The target is cytochrome b-c1 complex subunit 6 from green plants, a small component of the mitochondrial respiratory chain. Its binding site spans helices bearing aromatic and charged side chains, together with a connecting loop that carries two acidic residues.

Target sequence: MADEEPIDQKKYLEESCKPKCVRPLRAYQACMERIKGDETGHKHCTGQYFDYWSCIDNCVAPKLLDRLK

The starting binder is an antibody Fv: VH: EVQLVQSGAEVKKPGASVKVSCKASGYTFSRHDMHWVRQAPGQGLEWIGGIVPVINIAKYRQKFQGRVTMTADTSTSTVYMELSSLRSEDTAVYYCARAIGLGRGSPLPSGLDVWGQGTLVTVSS VL: DVQVTQSPSSLSASVGDRVTITCRSSQSITDENNLSSLSWYLHKPGKAPQLLIYEVSKRASGVPDRFSGSGSGTDFTLTISSLQPEDFATYYCMQHGYGTVTFGQGTKVEIK

A model of the two together, with the target as the first chain:
Amino acid sequence: MADEEPIDQKKYLEESCKPKCVRPLRAYQACMERIKGDETGHKHCTGQYFDYWSCIDNCVAPKLLDRLK
Amino acid sequence: EVQLVQSGAEVKKPGASVKVSCKASGYTFSRHDMHWVRQAPGQGLEWIGGIVPVINIAKYRQKFQGRVTMTADTSTSTVYMELSSLRSEDTAVYYCARAIGLGRGSPLPSGLDVWGQGTLVTVSS
Amino acid sequence: DVQVTQSPSSLSASVGDRVTITCRSSQSITDENNLSSLSWYLHKPGKAPQLLIYEVSKRASGVPDRFSGSGSGTDFTLTISSLQPEDFATYYCMQHGYGTVTFGQGTKVEIK
């Protein structure tokens, strides 16, 4: 039996959820551009990183559960 | 299993360009930084630059600024490094390496935990 | 740029020896949360480098207990408590916290 669908489900759903998470993605991009020249090593975009991936995960989680039913 | 598989060895003349690929599998490609590190014969490890695949933003060591371009293709889980205006001192083994997380931050530890097999680039007249 | 300097550049040791390698940065790499992005690698000819220690003291998956790391600020140490035959290699520290990544020049550990 082919098992391609179960293997690719999370990746597929993450791609489909990207349009719902444009605002946090742009905030993450803006933060990374802002700190690009930082030579102190103390600046980071961890909050923006988590905001983006939390948005994606919140979108993916219910859709993944529906596909497993 | 997490794997990084690089393109094959290259032989180039001075002044040419080389583009090395690094295909990732076994993990969520876009959640991890990818870095490029080289080792010239008889020398230590040298960082070239890194890229954040989800936003396609790269940062390069200053000595390579203007000669290197890094890109990511999330649809194929592949990172590319292109080095132009090659010189004989660019002869080295080039490695891609995955960072544990997307960089420095308290919940995401840093370190290059998975390495590609290396790509020998030889620049000779 | 932050420079990192290892010492010694090389050493000779026997199986069972305790080995200590130091890494010193040109400025503090410890952030406001008391975290430092300092990692250690093992490299053998013909093989890709292997992560040993990250975030100063955290052992990577599959790395034996004989490897440990410590330090803060500008001074960091890798210790091998009892050297094994497979530990003869070149060791590198790497800092990842000042806009760029910097490797130390390496420490070659050779059999005596």
């Amino acid at each position: 039996m082919a098992d391609e669908e179960p293997i690719d489900q999370k990746k597929y759903l993450e791609e489909s959820c990207k349009p719902k998470c444009v605002r946090p993605l742009r905030a993450y991009q803006a933060c990374m551009e802002r700190i690009k020249g930082d030579e102190t090593g103390h600046k980071h975009c961890t909050g923006q990183y988590f905001d983006y991936w939390s948005c994606i995960d919140n979108c993916v989680a219910p859709k993944l559960l529906d596909r497993l039913k | 299993e997490v794997q990084l598989v690089q393109s094959g060895a290259e032989v180039k003349k001075p002044g040419a360009s080389v583009k090395v690929s690094c295909k990732a599998s076994g993990y969520t490609f876009s959640r991890h930084d990818m870095h490029w590190v080289r080792q010239a014969p008889g020398q230590g490890l040298e960082w070239i630059g890194g890229i954040v695949p989800v936003i396609n933003i790269a940062k390069y060591r200053q000595k390579f600024q203007g000669r290197v371009t890094m890109t990511a293709d999330t649809s194929t889980s592949t990172v590319y490094m292109e080095l132009s205006s090659l010189r004989s001192e660019d002869t080295a083994v080039y490695y891609c390496a995955r960072a544990i997380g997307l960089g420095r931050g308290s919940p995401l530890p840093s370190g290059l935990d998975v390495w590609g097999q290396g790509t020998l680039v030889t620049v000779s007249s | 740029d932050v420079q990192v300097t290892q010492s010694p550049s090389s050493l000779s040791a026997s199986v069972g020896d305790r080995v200590t390698i130091t890494c010193r940065s040109s400025q503090s790499i410890t952030d406001e949360n008391n975290l430092s992005s300092l990692s250690w690698y093992l490299h053998k000819p013909g093989k890709a480098p292997q992560l040993l220690i990250y975030e100063v003291s955290k052992r990577a998956s599959g790395v034996p207990d004989r490897f440990s790391g410590s330090g803060s600020g500008t001074d960091f140490t890798l210790t091998i408590s009892s050297l094994q035959p497979e530990d003869f290699a070149t060791y590198y520290c790497m800092q990842h916290g000042y806009g760029t990544v910097t490797f130390g020049q390496g420490t070659k550990v050779e059999i005596k």

Binder residues take the prefix H: for the heavy chain or L: for the light chain, while target residues have no prefix. Numbering runs sequentially along each chain. All structures and binding effects here are computed, not measured. Each step makes one or more replacements in the running best, initially the starting binder, and is judged against it.

Q: Is binding to the target preserved, improved, or reduced following H:R31M + L:D31H?

A: Reduced, by prediction, so neither is kept. In CDR-H1, H:R31 forms salt bridges with E14 and D57, rests against W53 and hydrogen-bonds through its backbone to Y49. In CDR-L1, L:D31 has no stable contact. The variant cannot be placed reliably. Methionine's lack of charge is a plausible cause, but the two replacements are not separated.

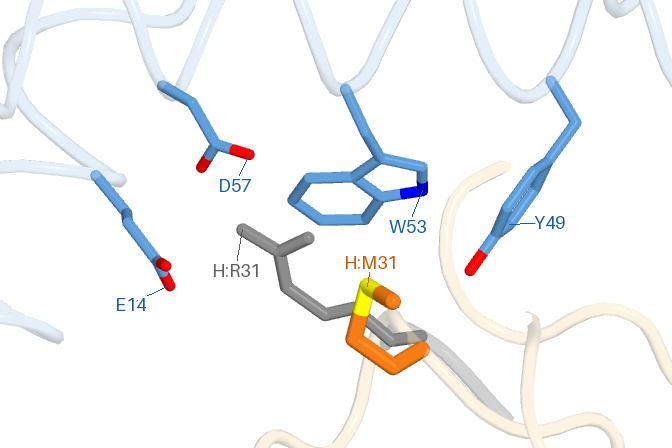
H:R31M overlaid on the earlier pose, with the old side chain gray, the new one orange, and target residues E14, Y49, W53 and D57 blue. Only one of the repeated predictions is pictured each time, with dashes for its possible hydrogen bonds; the text follows the consensus of the predictions, so the two can differ.

Q: What's the verdict on H:I55S + L:Y98L?

A: Unfavourable, with weaker predicted binding. H:I55 in CDR-H2 lies against Y28, Q29 and M32, while L:Y98 in CDR-L3 meets the target loop at T40 and G41. Both replacements shrink a contacting side chain, so either could cost packing, though the variant has no dependable pose to show this.

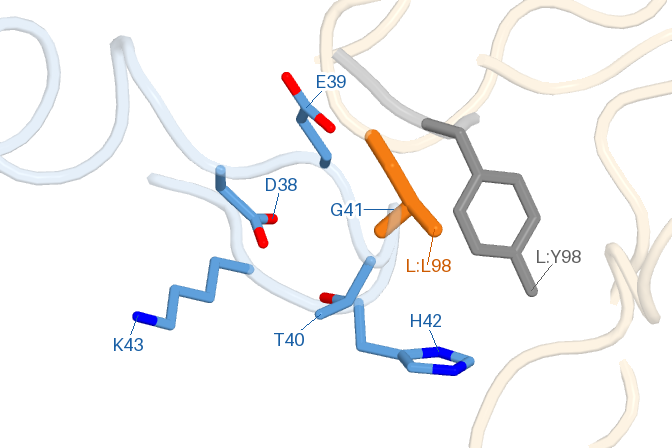
L:Y98L overlaid on the earlier pose, beside target residues D38 through K43.

Q: I'm sorry to bother you, but could you say whether H:V52W is a favourable change for binding the target?

A: No, it is predicted to be unfavourable. The small valine in CDR-H2 sits against Y28. With tryptophan, the binding arrangement becomes uncertain, perhaps because the bulky indole needs more room than this spot offers.

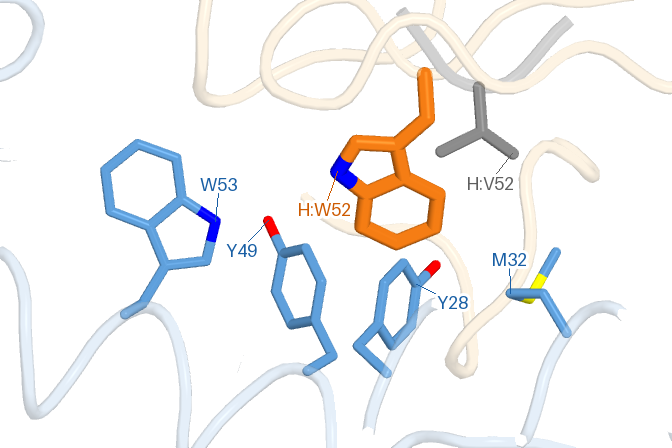
H:V52W with target residues Y28, M32, Y49 and W53.

Q: Does L:G97A render the binder less effective at binding the target?

A: No; it is modelled as about equally effective, and is not kept. This CDR-L3 glycine only grazes T40 and G41. Alanine makes no lasting contact, while H:I57 picks up M32 elsewhere. The added methyl group appears tolerated but of little use.

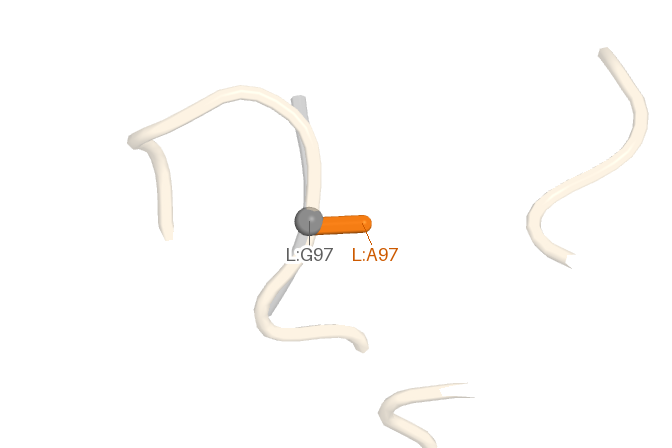
L:G97A with the old binder overlaid on the new pose and no target residue near enough to draw.

Q: Does the H:R31L variant represent an improvement in binding to the target?

A: No, a predicted regression. Here the CDR-H1 arginine is replaced alone, and no trustworthy pose emerges. Leucine offers hydrophobic surface but cannot pair with E14 or D57. This suggests that the positive charge is worth having, even with the like-charged K10 nearby.

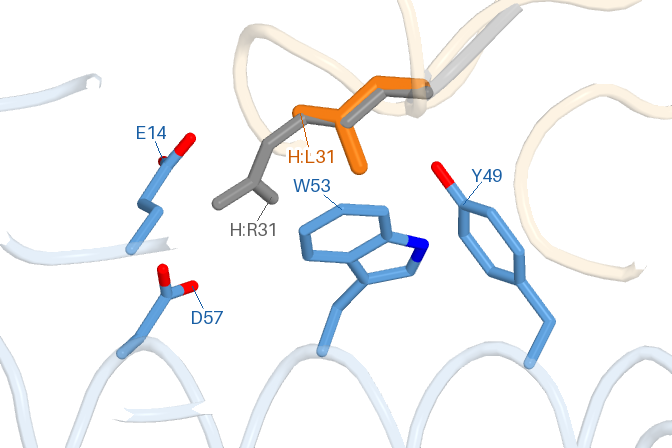
H:R31L overlaid on the earlier pose, with target residues E14, Y49, W53 and D57.

Q: Is binding preserved, improved, or reduced following H:R31Y + H:V54I?

A: Reduced, as computed, so the starting binder remains the running best. Tyrosine cannot supply the arginine's salt bridges, and isoleucine adds bulk where H:V54 of CDR-H2 nestles among Y28, Y52 and W53. The variant's placement is uncertain, and either replacement could be responsible.

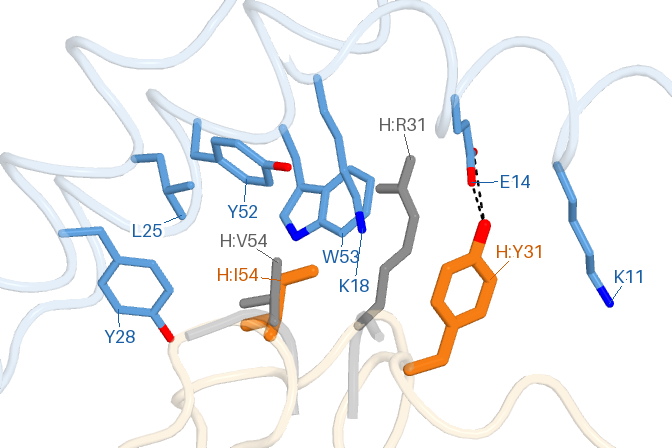
H:R31Y + H:V54I with target residues including E14, Y28, Y52 and W53.

Q: What's the verdict on L:G99M?

A: Favourable: predicted binding improves, and this becomes the running best. The CDR-L3 glycine brushes D38 and G41, whereas methionine just reaches M32. The pose also shifts. H:I57 gains packing against M32, and H:P107 in CDR-H3 meets H44 and makes a backbone hydrogen bond to T46, while H:R104 loses its own to that residue. The benefit may come more from this resettling than from methionine's faint contact.

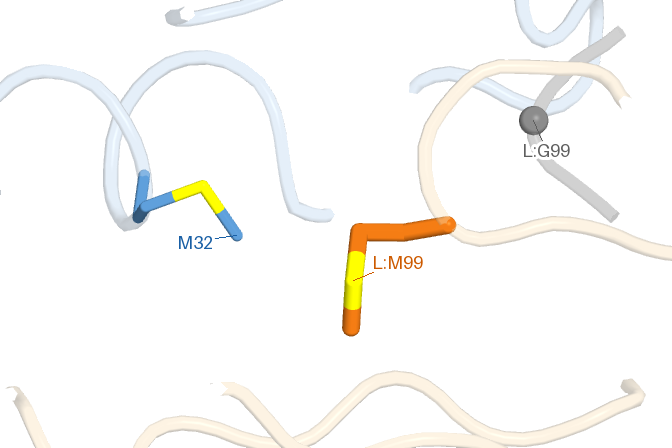
L:G99M near target residue M32, with the old binder overlaid on the new pose.

Q: Could you say whether H:T28V + H:S106P is a favourable change for binding?

A: Neutral in the prediction, neither favourable nor harmful, and the pair is left behind. In CDR-H1, H:T28 skims E14, and valine skims I7 and K10 as well. In CDR-H3, proline gives up serine's faint touch on T46. Elsewhere H:K59 gains packing against K36 and H:P107 loses its bond to T46, so small gains and losses may cancel.

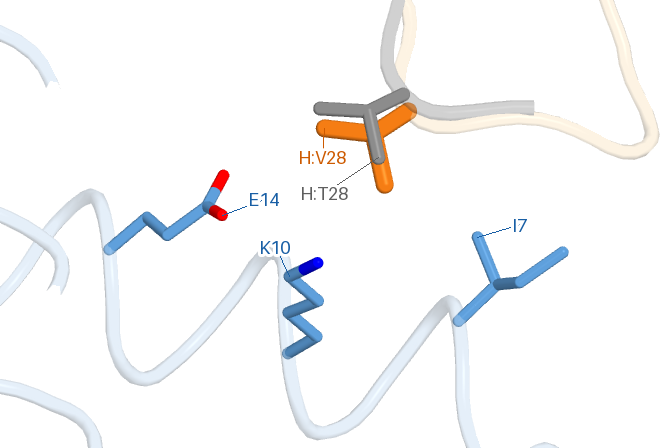
H:T28V with target residues I7, K10 and E14.

Q: Does L:T100L render the binder less effective at binding the target?

A: No, it is expected to be more effective, and it joins L:G99M in the running best. Threonine at this CDR-L3 position scarcely reaches G41, while leucine settles against both E39 and G41. Even a polar loop offers backbone and side-chain carbons for packing, and the longer nonpolar side chain seems to take advantage of them.

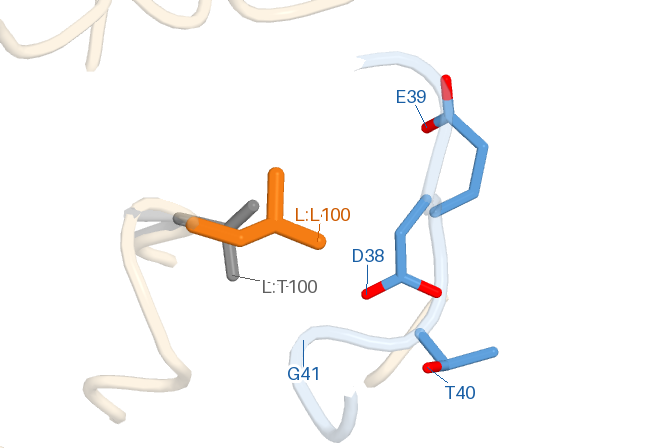
L:T100L with target residues D38, E39, T40 and G41.

Q: Does the H:I57Q + L:L100E variant represent an improvement in binding?

A: No, a large predicted regression. H:I57 in CDR-H2 lies along Q29, M32 and E33, and L:L100 against E39 and G41. Both become polar, and glutamate would bring a negative charge near D38 and E39. Lost packing and repulsion are reasonable guesses, but the variant has no reliable pose and neither replacement is tested alone.

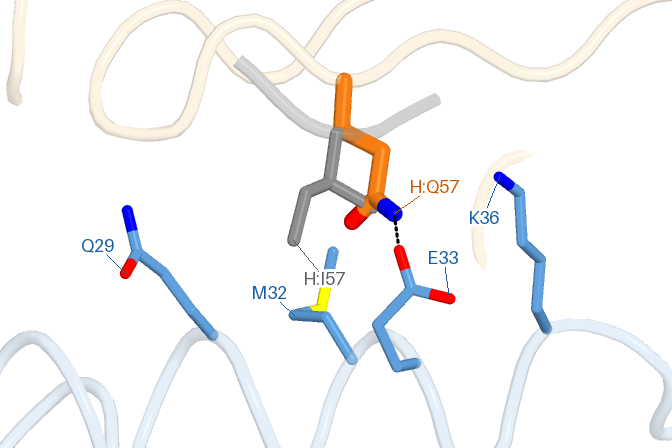
H:I57Q with target residues Q29, M32, E33 and K36.

Q: Is binding preserved, improved, or reduced following L:Y98W?

A: Reduced, according to the prediction. In the running best, this CDR-L3 tyrosine now contacts M32, I35, K43, H44 and C45, and its backbone hydrogen-bonds to that of G41. Tryptophan retains nearly all of this, trading K43 for T46. So small a difference does not clearly explain the result.

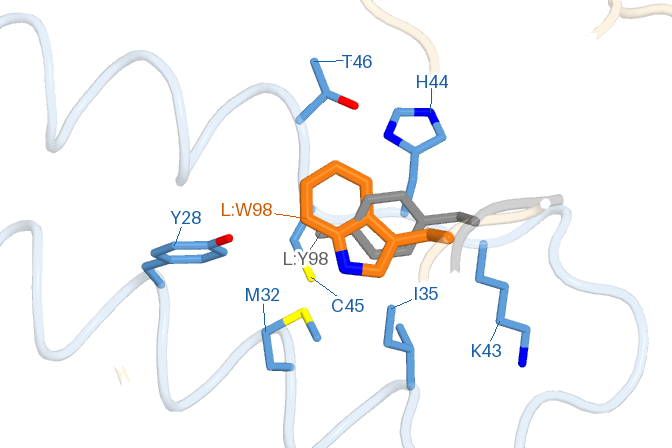
L:Y98W with target residues Y28, M32, I35 and K43 through T46.

Q: What's the verdict on H:K59Y?

A: Unfavourable, with far weaker modelled binding. By this step the CDR-H2 lysine holds D38 through both a salt bridge and a hydrogen bond to the target backbone. The tyrosine variant finds no convincing pose, probably because a neutral, rigid ring cannot stand in for a flexible, positively charged side chain.

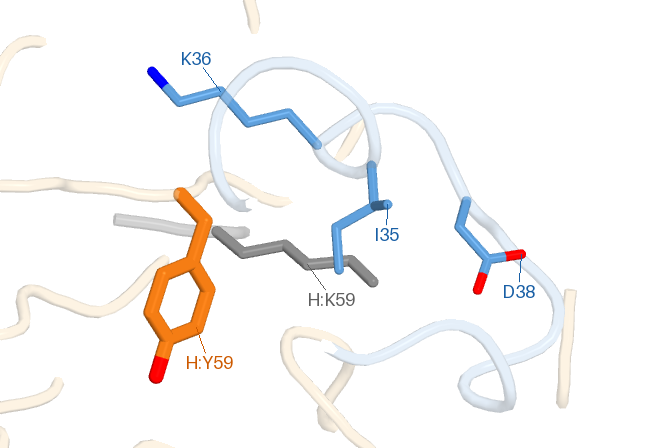
H:K59Y with target residues I35, K36 and D38.

Q: Sorry to bother you, but is H:K59Q a favourable change for binding?

A: No, it is predicted to be strongly unfavourable, so lysine stays. Glutamine leans on K36 and hydrogen-bonds to the backbone of G37, but both links to D38 disappear. Although L:M99 gains packing against M32, L:Y98 loses its hydrogen bond to G41 and L:L100 its packing there. Tyrosine and glutamine can both donate hydrogen bonds, which points to charge as the missing ingredient.

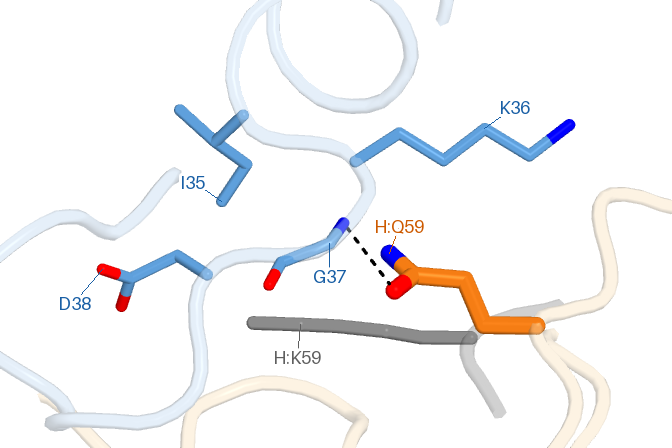
H:K59Q with target residues I35, K36, G37 and D38.

Q: Does H:G101R + H:G103T render the binder less effective?

A: No, more effective by prediction, and both enter the running best. In CDR-H3, H:G101 has no consistent contact and arginine only grazes Y49, while H:T103 brushes F50 much as glycine does. These contacts do not explain the gain. Replacing glycines might stiffen the loop, and added positive charge might suit an acidic target, but neither replacement can be credited alone.

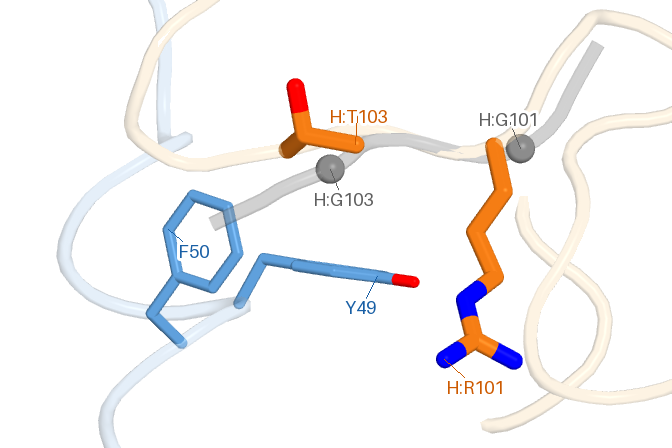
H:G101R + H:G103T with target residues Y49 and F50.

Q: Does the H:R104M + L:L100Q variant represent an improvement in binding to the target?

A: No, a large regression in computed binding. H:R104 in CDR-H3 rests on F50 and hydrogen-bonds to S54, whereas methionine merely skims M32. L:L100 covers E39, T40 and G41, whereas glutamine holds no steady contact.

The effects spread: H:K59 exchanges its links to D38 for a hydrogen bond to the K36 backbone, and H:L102 loses F50. A new backbone bond between H:G105 and C45 and packing of H:L108 against F50 apparently fail to compensate. Both polar replacements of L:L100 accompany large losses, although each comes with a second change.

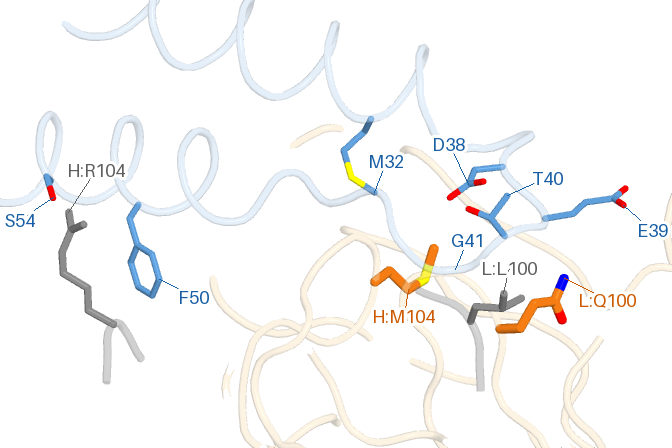
H:R104M + L:L100Q with target residues M32, D38 through G41, F50 and S54.

Q: Is binding to the target preserved, improved, or reduced following H:V54M?

A: Reduced in the model, so valine stays. Methionine at this CDR-H2 position meets the same Y28, Y52 and W53, so the contacts leave the loss unexplained. Compact valine may simply fit these rings better, which would also agree with the earlier variant containing isoleucine.

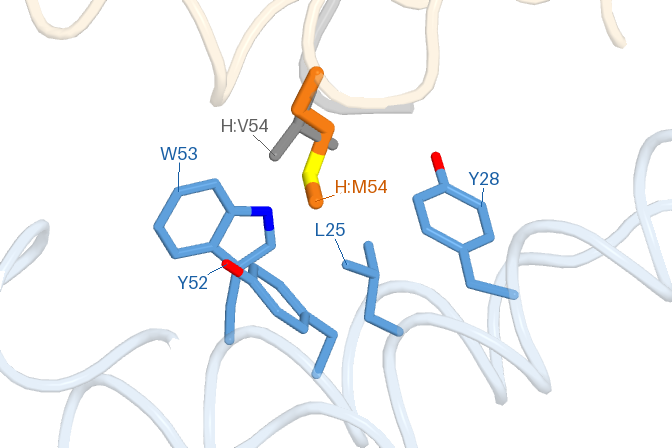
H:V54M with target residues L25, Y28, Y52 and W53.

The best design overall carries H:G101R + H:G103T + L:G99M + L:T100L. Its predicted binding is far better than that of the starting binder, and its interface is modelled with moderate confidence.

Final sequences: VH: EVQLVQSGAEVKKPGASVKVSCKASGYTFSRHDMHWVRQAPGQGLEWIGGIVPVINIAKYRQKFQGRVTMTADTSTSTVYMELSSLRSEDTAVYYCARAIRLTRGSPLPSGLDVWGQGTLVTVSS VL: DVQVTQSPSSLSASVGDRVTITCRSSQSITDENNLSSLSWYLHKPGKAPQLLIYEVSKRASGVPDRFSGSGSGTDFTLTISSLQPEDFATYYCMQHGYMLVTFGQGTKVEIK

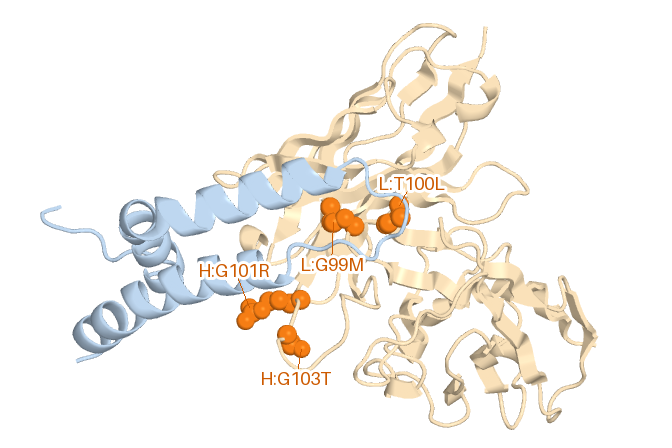
The whole final complex, with the target pale blue, the binder pale orange and side chains that differ from the start as orange spheres.

For this target, the predictions favour positive side chains facing two acidic spots: arginine at H:31 for E14 and D57, and lysine at H:59 for D38. Between them, they favour compact hydrophobic residues against the helices, with valines at H:52 and H:54 beside Y28 and its neighbours. Isoleucines at H:55 and H:57 cover Q29 and M32, and H:R104 engages F50 and S54, though the evidence for these three comes only from paired replacements. H:S30 and H:L102 also contact the aromatic surface but are untested.

At the target loop, the predictions favour tyrosine at L:98 and leucine at L:100, with methionine at L:99 perhaps helping indirectly. In CDR-H3, H:R101 and H:T103 are favoured as a pair. The changes to avoid are neutral residues at H:31 or H:59, larger side chains at H:52, H:54 or L:98, and, more tentatively, polar residues in place of the hydrophobic ones at H:55, H:57 and L:100.